# Side-chain edits in a minibinder against the Wolbachia DNA ligase BRCT domain

An exposed valine, flanked by charged side chains on a helix, sits at the centre of this site on the BRCT domain of DNA ligase from Wolbachia pipientis subsp. Culex pipiens.

Target sequence: SSDSFLNNKIIVFTGKLRAMSRGEAKVRAKVLGAKISSSLSTKTDYLIAGEDPGSKYKKAMELGVEILDEEQWNRLC

Starting minibinder, 77 residues: MDPELKKLLIEMGILKARQYGMPSFAKAFMSLIEESTLKEQLEFMEDLAGNLDPKDKEQTRVVAELIELLKKLVAAQ

Folding the sequences together gives this model.
Amino acid sequence: SSDSFLNNKIIVFTGKLRAMSRGEAKVRAKVLGAKISSSLSTKTDYLIAGEDPGSKYKKAMELGVEILDEEQWNRLC
Amino acid sequence: MDPELKKLLIEMGILKARQYGMPSFAKAFMSLIEESTLKEQLEFMEDLAGNLDPKDKEQTRVVAELIELLKKLVAAQ
């Protein structure tokens, strides 16, 4: 719905998701009113980290960006 | 946008909207696709194909047609 927890949140995806493609996850986030970014910043609300998330995982911790794994992401959808 | 590509992408978005019980998925899918390059669209479809239920014959057909057309269009640029 348009009043979801994710409405107006800025989200970055990184790593490989197990349950769905990353593109599908981005579309679902868009349905829920989220804004998808390719780059991490202090304005990012959530980093959704799949498998092998690379350097963005460490950068999120350094910037204080909340990190969700795929199971946590799926519960918000 | 290539008219056949657009037709297939609309069909794909509708099939995914049905799968997820999310009517808004189709519009959000097209919005995200329209922001993407042909190469990004091809990558999206290849990743989507790797996550499909192989018993879903309708999605399998549509995604295969999309990949074939996108490869042709990318090669032509």

That valine, target V27, lay against binder F25, F29 and L32 from helix 2 and F44 from helix 3. Binder helix 1 addressed target E24, while helix 3 reached the loop spanning target K16 to S21. All structures and binding changes here were computed, and none was measured. Each mutant was made from the running best and compared with it.

## N51S

Swapped into the running best, N51S left predicted binding about the same. On binder helix 3, asparagine had rested against target M20, whereas serine hydrogen-bonded to target E24. The exchange was apparently an even one, and N51 stayed.

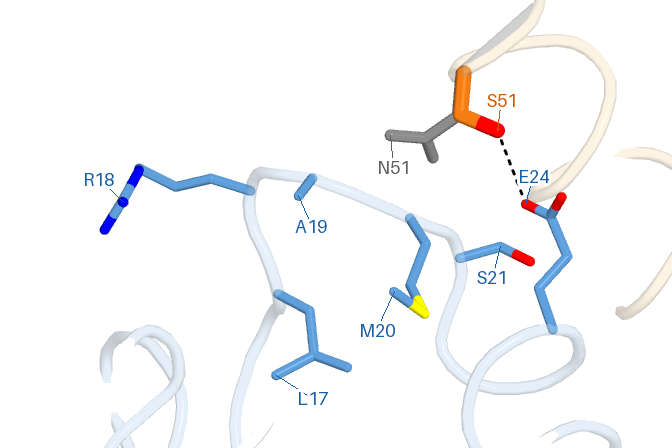
N51S beside target L17 to S21 and E24, with the old side chain gray, the new one orange and target residues blue. Only one of the repeated predictions is pictured each time, with dashes for its possible hydrogen bonds; some don't hold up in repeat predictions, and the text doesn't count them.

## D47L

With D47L adopted, the target was expected to be held more weakly. The helix 3 aspartate had formed a salt bridge with target K16, touched S21 and hydrogen-bonded to the R22 backbone. Leucine can make neither polar interaction, which probably explained why the mutant could not be placed reliably. D47 was retained.

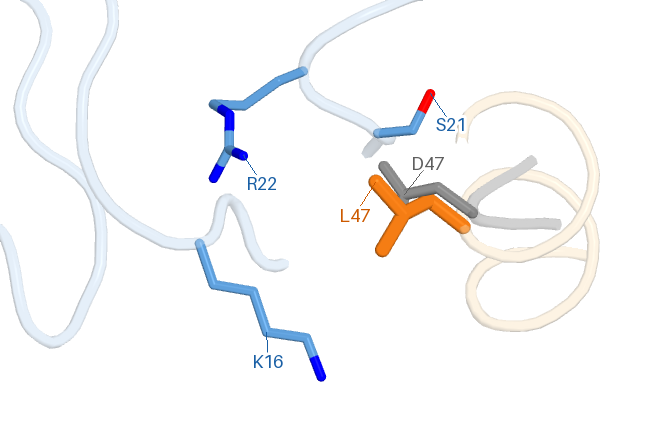
D47L with target K16, S21 and R22.

## F29Y

Carrying F29Y, the modelled complex appeared about as stable as the running best. Either ring on helix 2 lay against target V27, and the hydroxyl found no partner. Binder N51 picked up target S21 while binder L32 lost target V27. The edit was not kept.

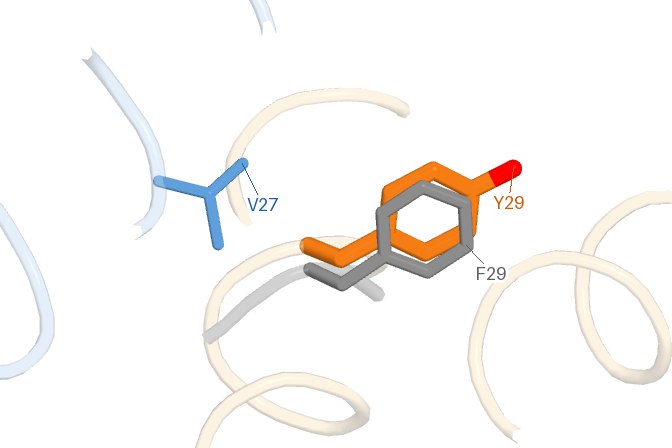
F29Y next to target V27.

## L32K+F44M+N51H

Mutant L32K+F44M+N51H showed a loss in predicted affinity and was set aside. Binder L32 had covered target V27 and K30, binder F44 target G23 and V27, and binder N51 target M20. No dependable pose emerged. A lysine near target K30 could have been repelled, but the three edits could not be disentangled.

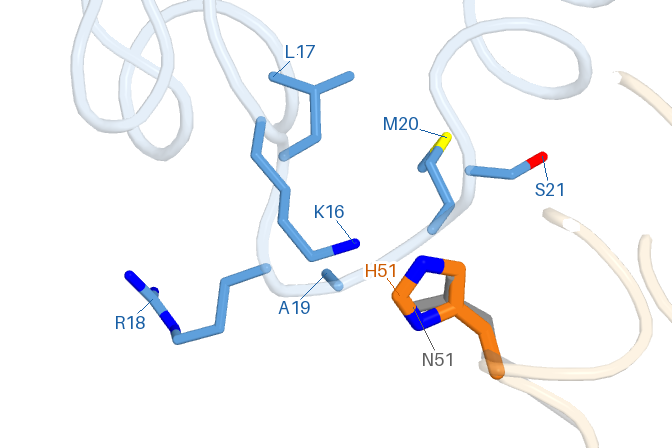
N51H near target K16 to S21, with the mutant laid onto the earlier design's pose.

## A28W

Introduced into the running best, A28W severely impaired predicted binding. The helix 2 alanine had only grazed target V27, K30 and V31, and with tryptophan the binding geometry became uncertain. Those light contacts probably marked a gap too narrow for an indole, and alanine stayed.

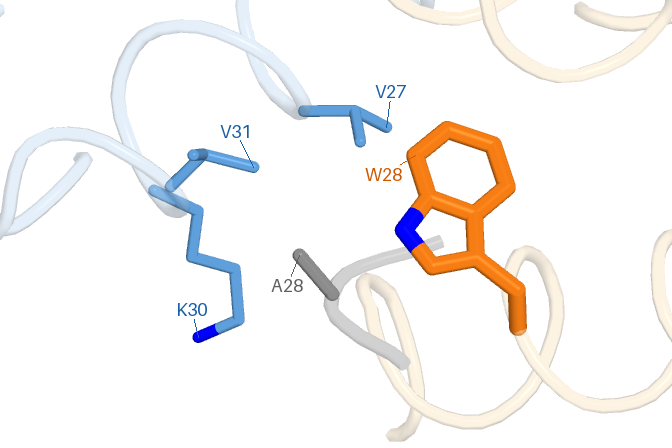
A28W among target V27, K30 and V31, with the mutant superposed on the earlier design's pose.

## F44M

With F44M alone, the target was predicted to be held about equally tightly. The ring had lain across target G23 and V27, while methionine merely brushed G23, suggesting that this packing contributed little. F44 remained.

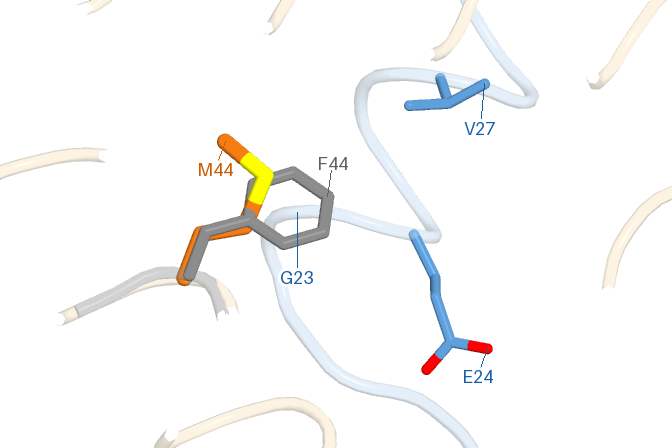
F44M with target G23, E24 and V27.

## S31E

Carrying S31E, the computed complex appeared more stable than the running best, and the edit was carried forward. Serine on helix 2 had scarcely reached target K30, but glutamate lay against it. Complementary charge plausibly helped, although this structure showed no salt bridge between them.

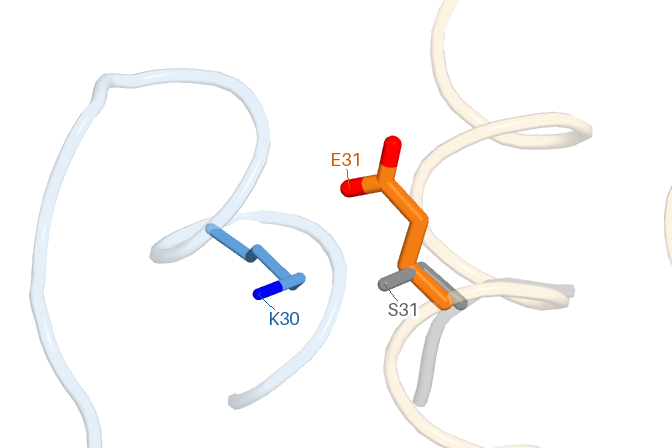
S31E beside target K30.

## F44Q+D47L+N51V

For F44Q+D47L+N51V, the prediction was a large loss in affinity. The original helix 3 residues had contacted a target stretch from M20 to G23, plus V27, and the mutant had no trustworthy pose. D47L had already hurt alone, so losing its hydrogen bond to the target R22 backbone likely contributed. None of these edits was kept.

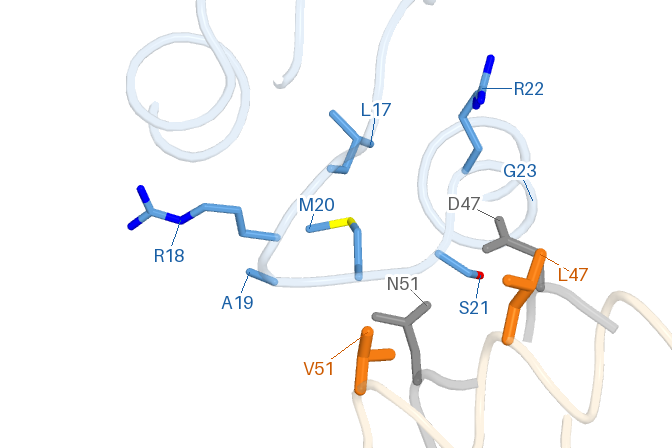
N51V and D47L along target L17 to G23.

## E31K

Swapped into the running best, E31K weakened predicted binding. Glutamate had leaned on target K30, whereas lysine made no lasting target contact, as would fit repulsion between like charges. Binder F25 also lost target E24 and binder L32 lost target V27, although binder M22 gained the target's own L32. E31 stayed.

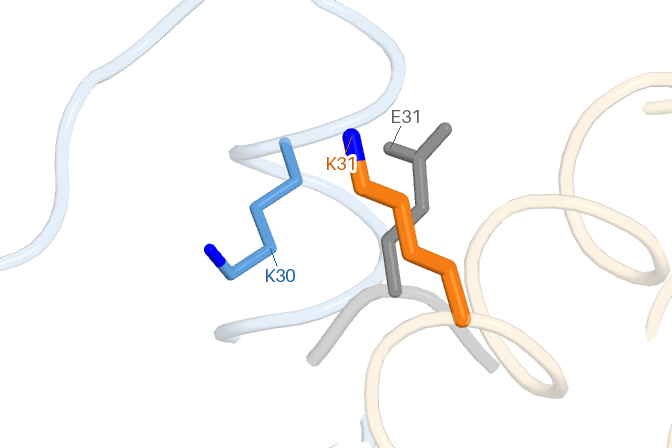
E31K beside target K30.

## N51Y

With N51Y adopted, the target was expected to be held far more tightly, and this became the running best. Asparagine had touched only target M20. Tyrosine lay along target L17, A19, M20 and S21 and hydrogen-bonded to target K16 and the L17 backbone. A long ring with a polar tip seemed to suit this loop, spanning a surface that neither asparagine nor serine could cover.

Elsewhere, binder E31 gained a salt bridge with target K30 and binder L32 reached target K26, while binder D47 slipped off target S21.

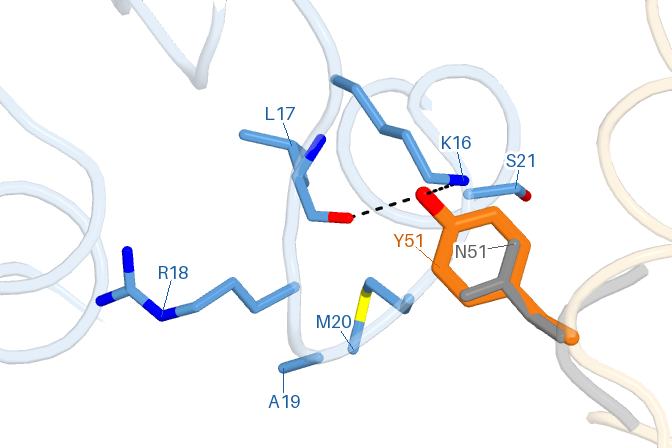
N51Y with the target loop from K16 to S21.

## F44T

Carrying F44T, the modelled complex appeared about as stable as the running best. Threonine gave up the ring's packing on target G23 and V27 and only skimmed G23. Binder D47 gained target S21 and a salt bridge to R22, and binder L32 gained target K30, while binder E31 lost its salt bridge. The ring again looked dispensable, but the edit was not taken up.

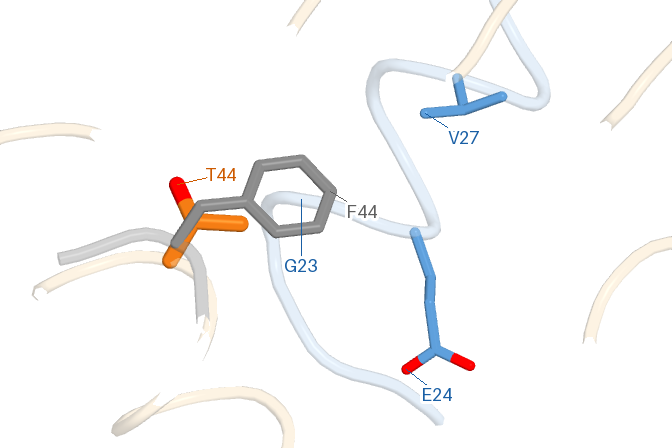
F44T with target G23, E24 and V27.

## F29L

Mutant F29L showed essentially no change in predicted affinity, and F29 stayed. Leucine met target V27 just as phenylalanine and tyrosine had, so hydrophobic contact appeared sufficient here without an aromatic ring.

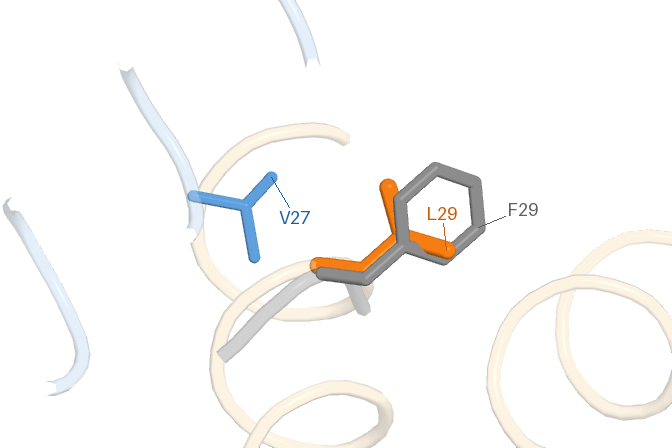
F29L next to target V27.

## S24T

Placed in the running best, S24T did not appreciably alter computed binding. Serine on binder helix 2 had rested on target V31, and threonine made only glancing contact with it. The extra methyl apparently bought nothing, and serine was retained.

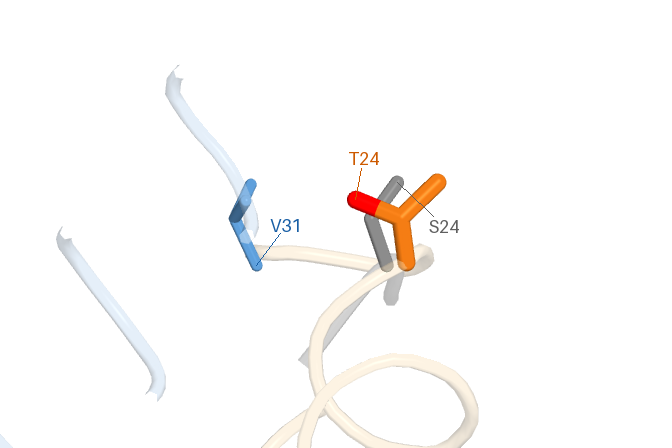
S24T beside target V31.

## M22V

With M22V, the target was predicted to be held far more weakly. From the binder loop between helices 1 and 2, methionine had reached target R28 and V31. Valine kept no stable contact and the pose shifted, with binder Y20 and F25 losing their packing on target E24 and binder L32 leaving target K26. The long, flexible methionine probably anchored this edge of the interface, and it stayed.

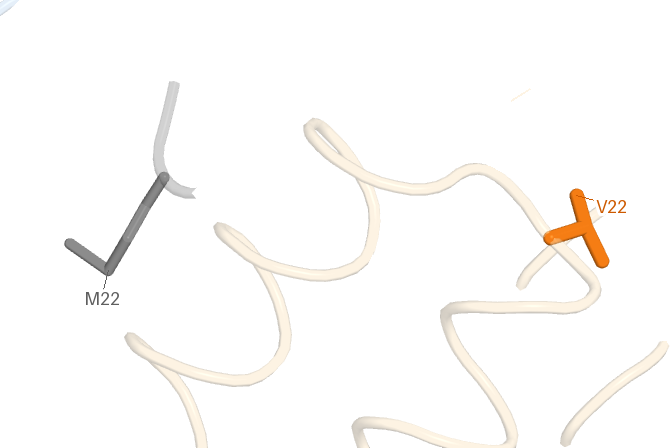
M22V, with the old binder laid onto the new pose and no target residue close enough to be drawn.

## S24M+F25L+L32D

Carrying S24M+F25L+L32D, the complex was computed to be far less stable than the running best and was dropped. Binder S24 had met target V31, binder F25 target E24 and V27, and binder L32 target K26 and V27. The mutant's placement was unreliable. A carboxylate beside target V27 could have been costly, as could losing the ring, but no edit was isolated.

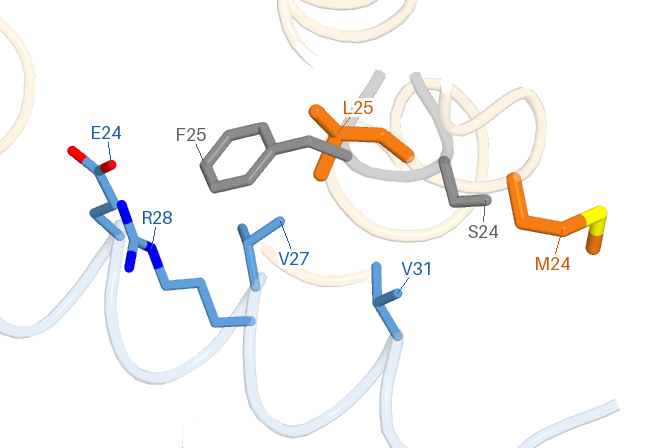
F25L and S24M with target E24, V27, R28 and V31.

## F25D

Mutant F25D gave a large loss in predicted affinity and was not kept. Phenylalanine had covered target E24 and V27, whereas aspartate touched target V31. Binder K16 lost its packing on target E24, and binder Y20 lost both target M20 and its hydrogen bond to E24. New contacts from binder D47 to target K16, S21 and R22 did not compensate. The likely cost was stripping hydrophobic cover from the centre while placing an acid near target E24.

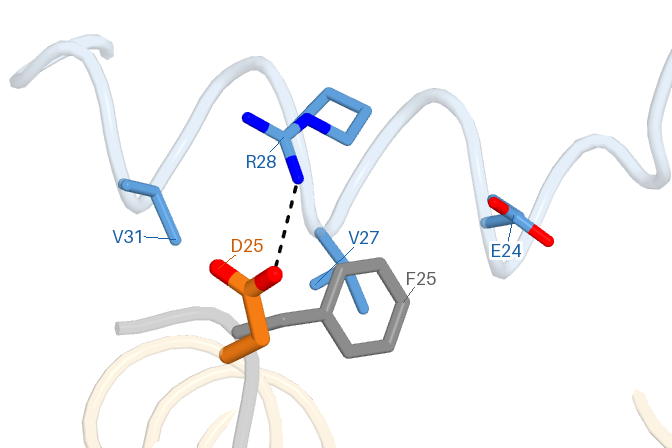
F25D with target E24, V27, R28 and V31.

## Y20H+F25Y+F44L

Swapped in together, Y20H+F25Y+F44L boosted predicted binding, and all three were carried forward. On binder helix 1, histidine kept the hydrogen bond and packing with target E24 but let go of target M20. Binder Y25 preserved the ring over target E24 and V27, and binder L44 only grazed target G23 and K26.

Binder D47 gained target S21 and a salt bridge to target K16, and binder L32 gained target K30. Meanwhile, binder E31 lost its contacts with K30 and binder K16 its packing on target E24. These trades did not clearly explain the gain, and no single edit could be credited.

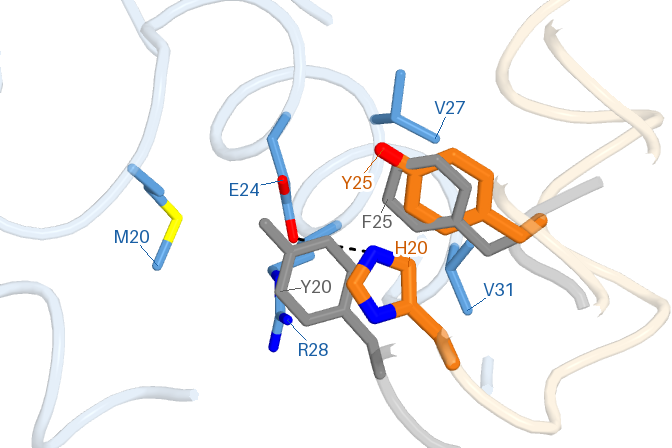
F25Y and Y20H with target M20, E24, V27, R28 and V31.

## Y20H+F25Y+S31E+F44L+N51Y

The best design overall carried these five edits. Its interface was modelled with confidence, and its predicted binding was far better than that of the starting design.

Final sequence: MDPELKKLLIEMGILKARQHGMPSYAKAFMELIEESTLKEQLELMEDLAGYLDPKDKEQTRVVAELIELLKKLVAAQ

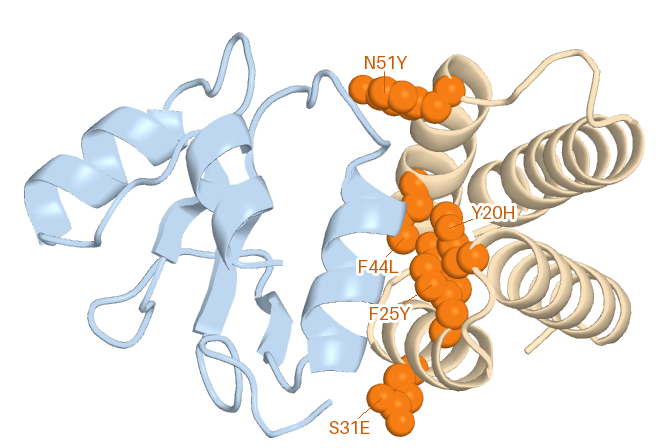
The final complex, with the target pale blue, the binder pale orange and the side chains that differ from the start as orange spheres.

## What this target wants from a binder

Along the target loop, the predictions favored tyrosine at binder position 51 for packing and hydrogen bonds, and aspartate at 47 for target K16 and R22. Over the target helix, they favored an aromatic ring at binder position 25 covering target E24 and V27, a long methionine at 22 reaching target V31, and a small residue at 28. Near target K30, glutamate at binder position 31 was preferred to serine or lysine, although its contact did not persist in the final model. That model also met target E24 with binder K16 and H20, and target K30 with binder L32 and E35.

Binder positions 29 and 44 were tolerant of the single edits tried, and 24 accepted threonine. The predictions argued against tryptophan's bulk at 28, a short branched side chain at 22, an acid at 25, a positive charge at 31 and a hydrophobic replacement at 47. Charges at binder position 32 also fared poorly, but were tested only alongside other edits.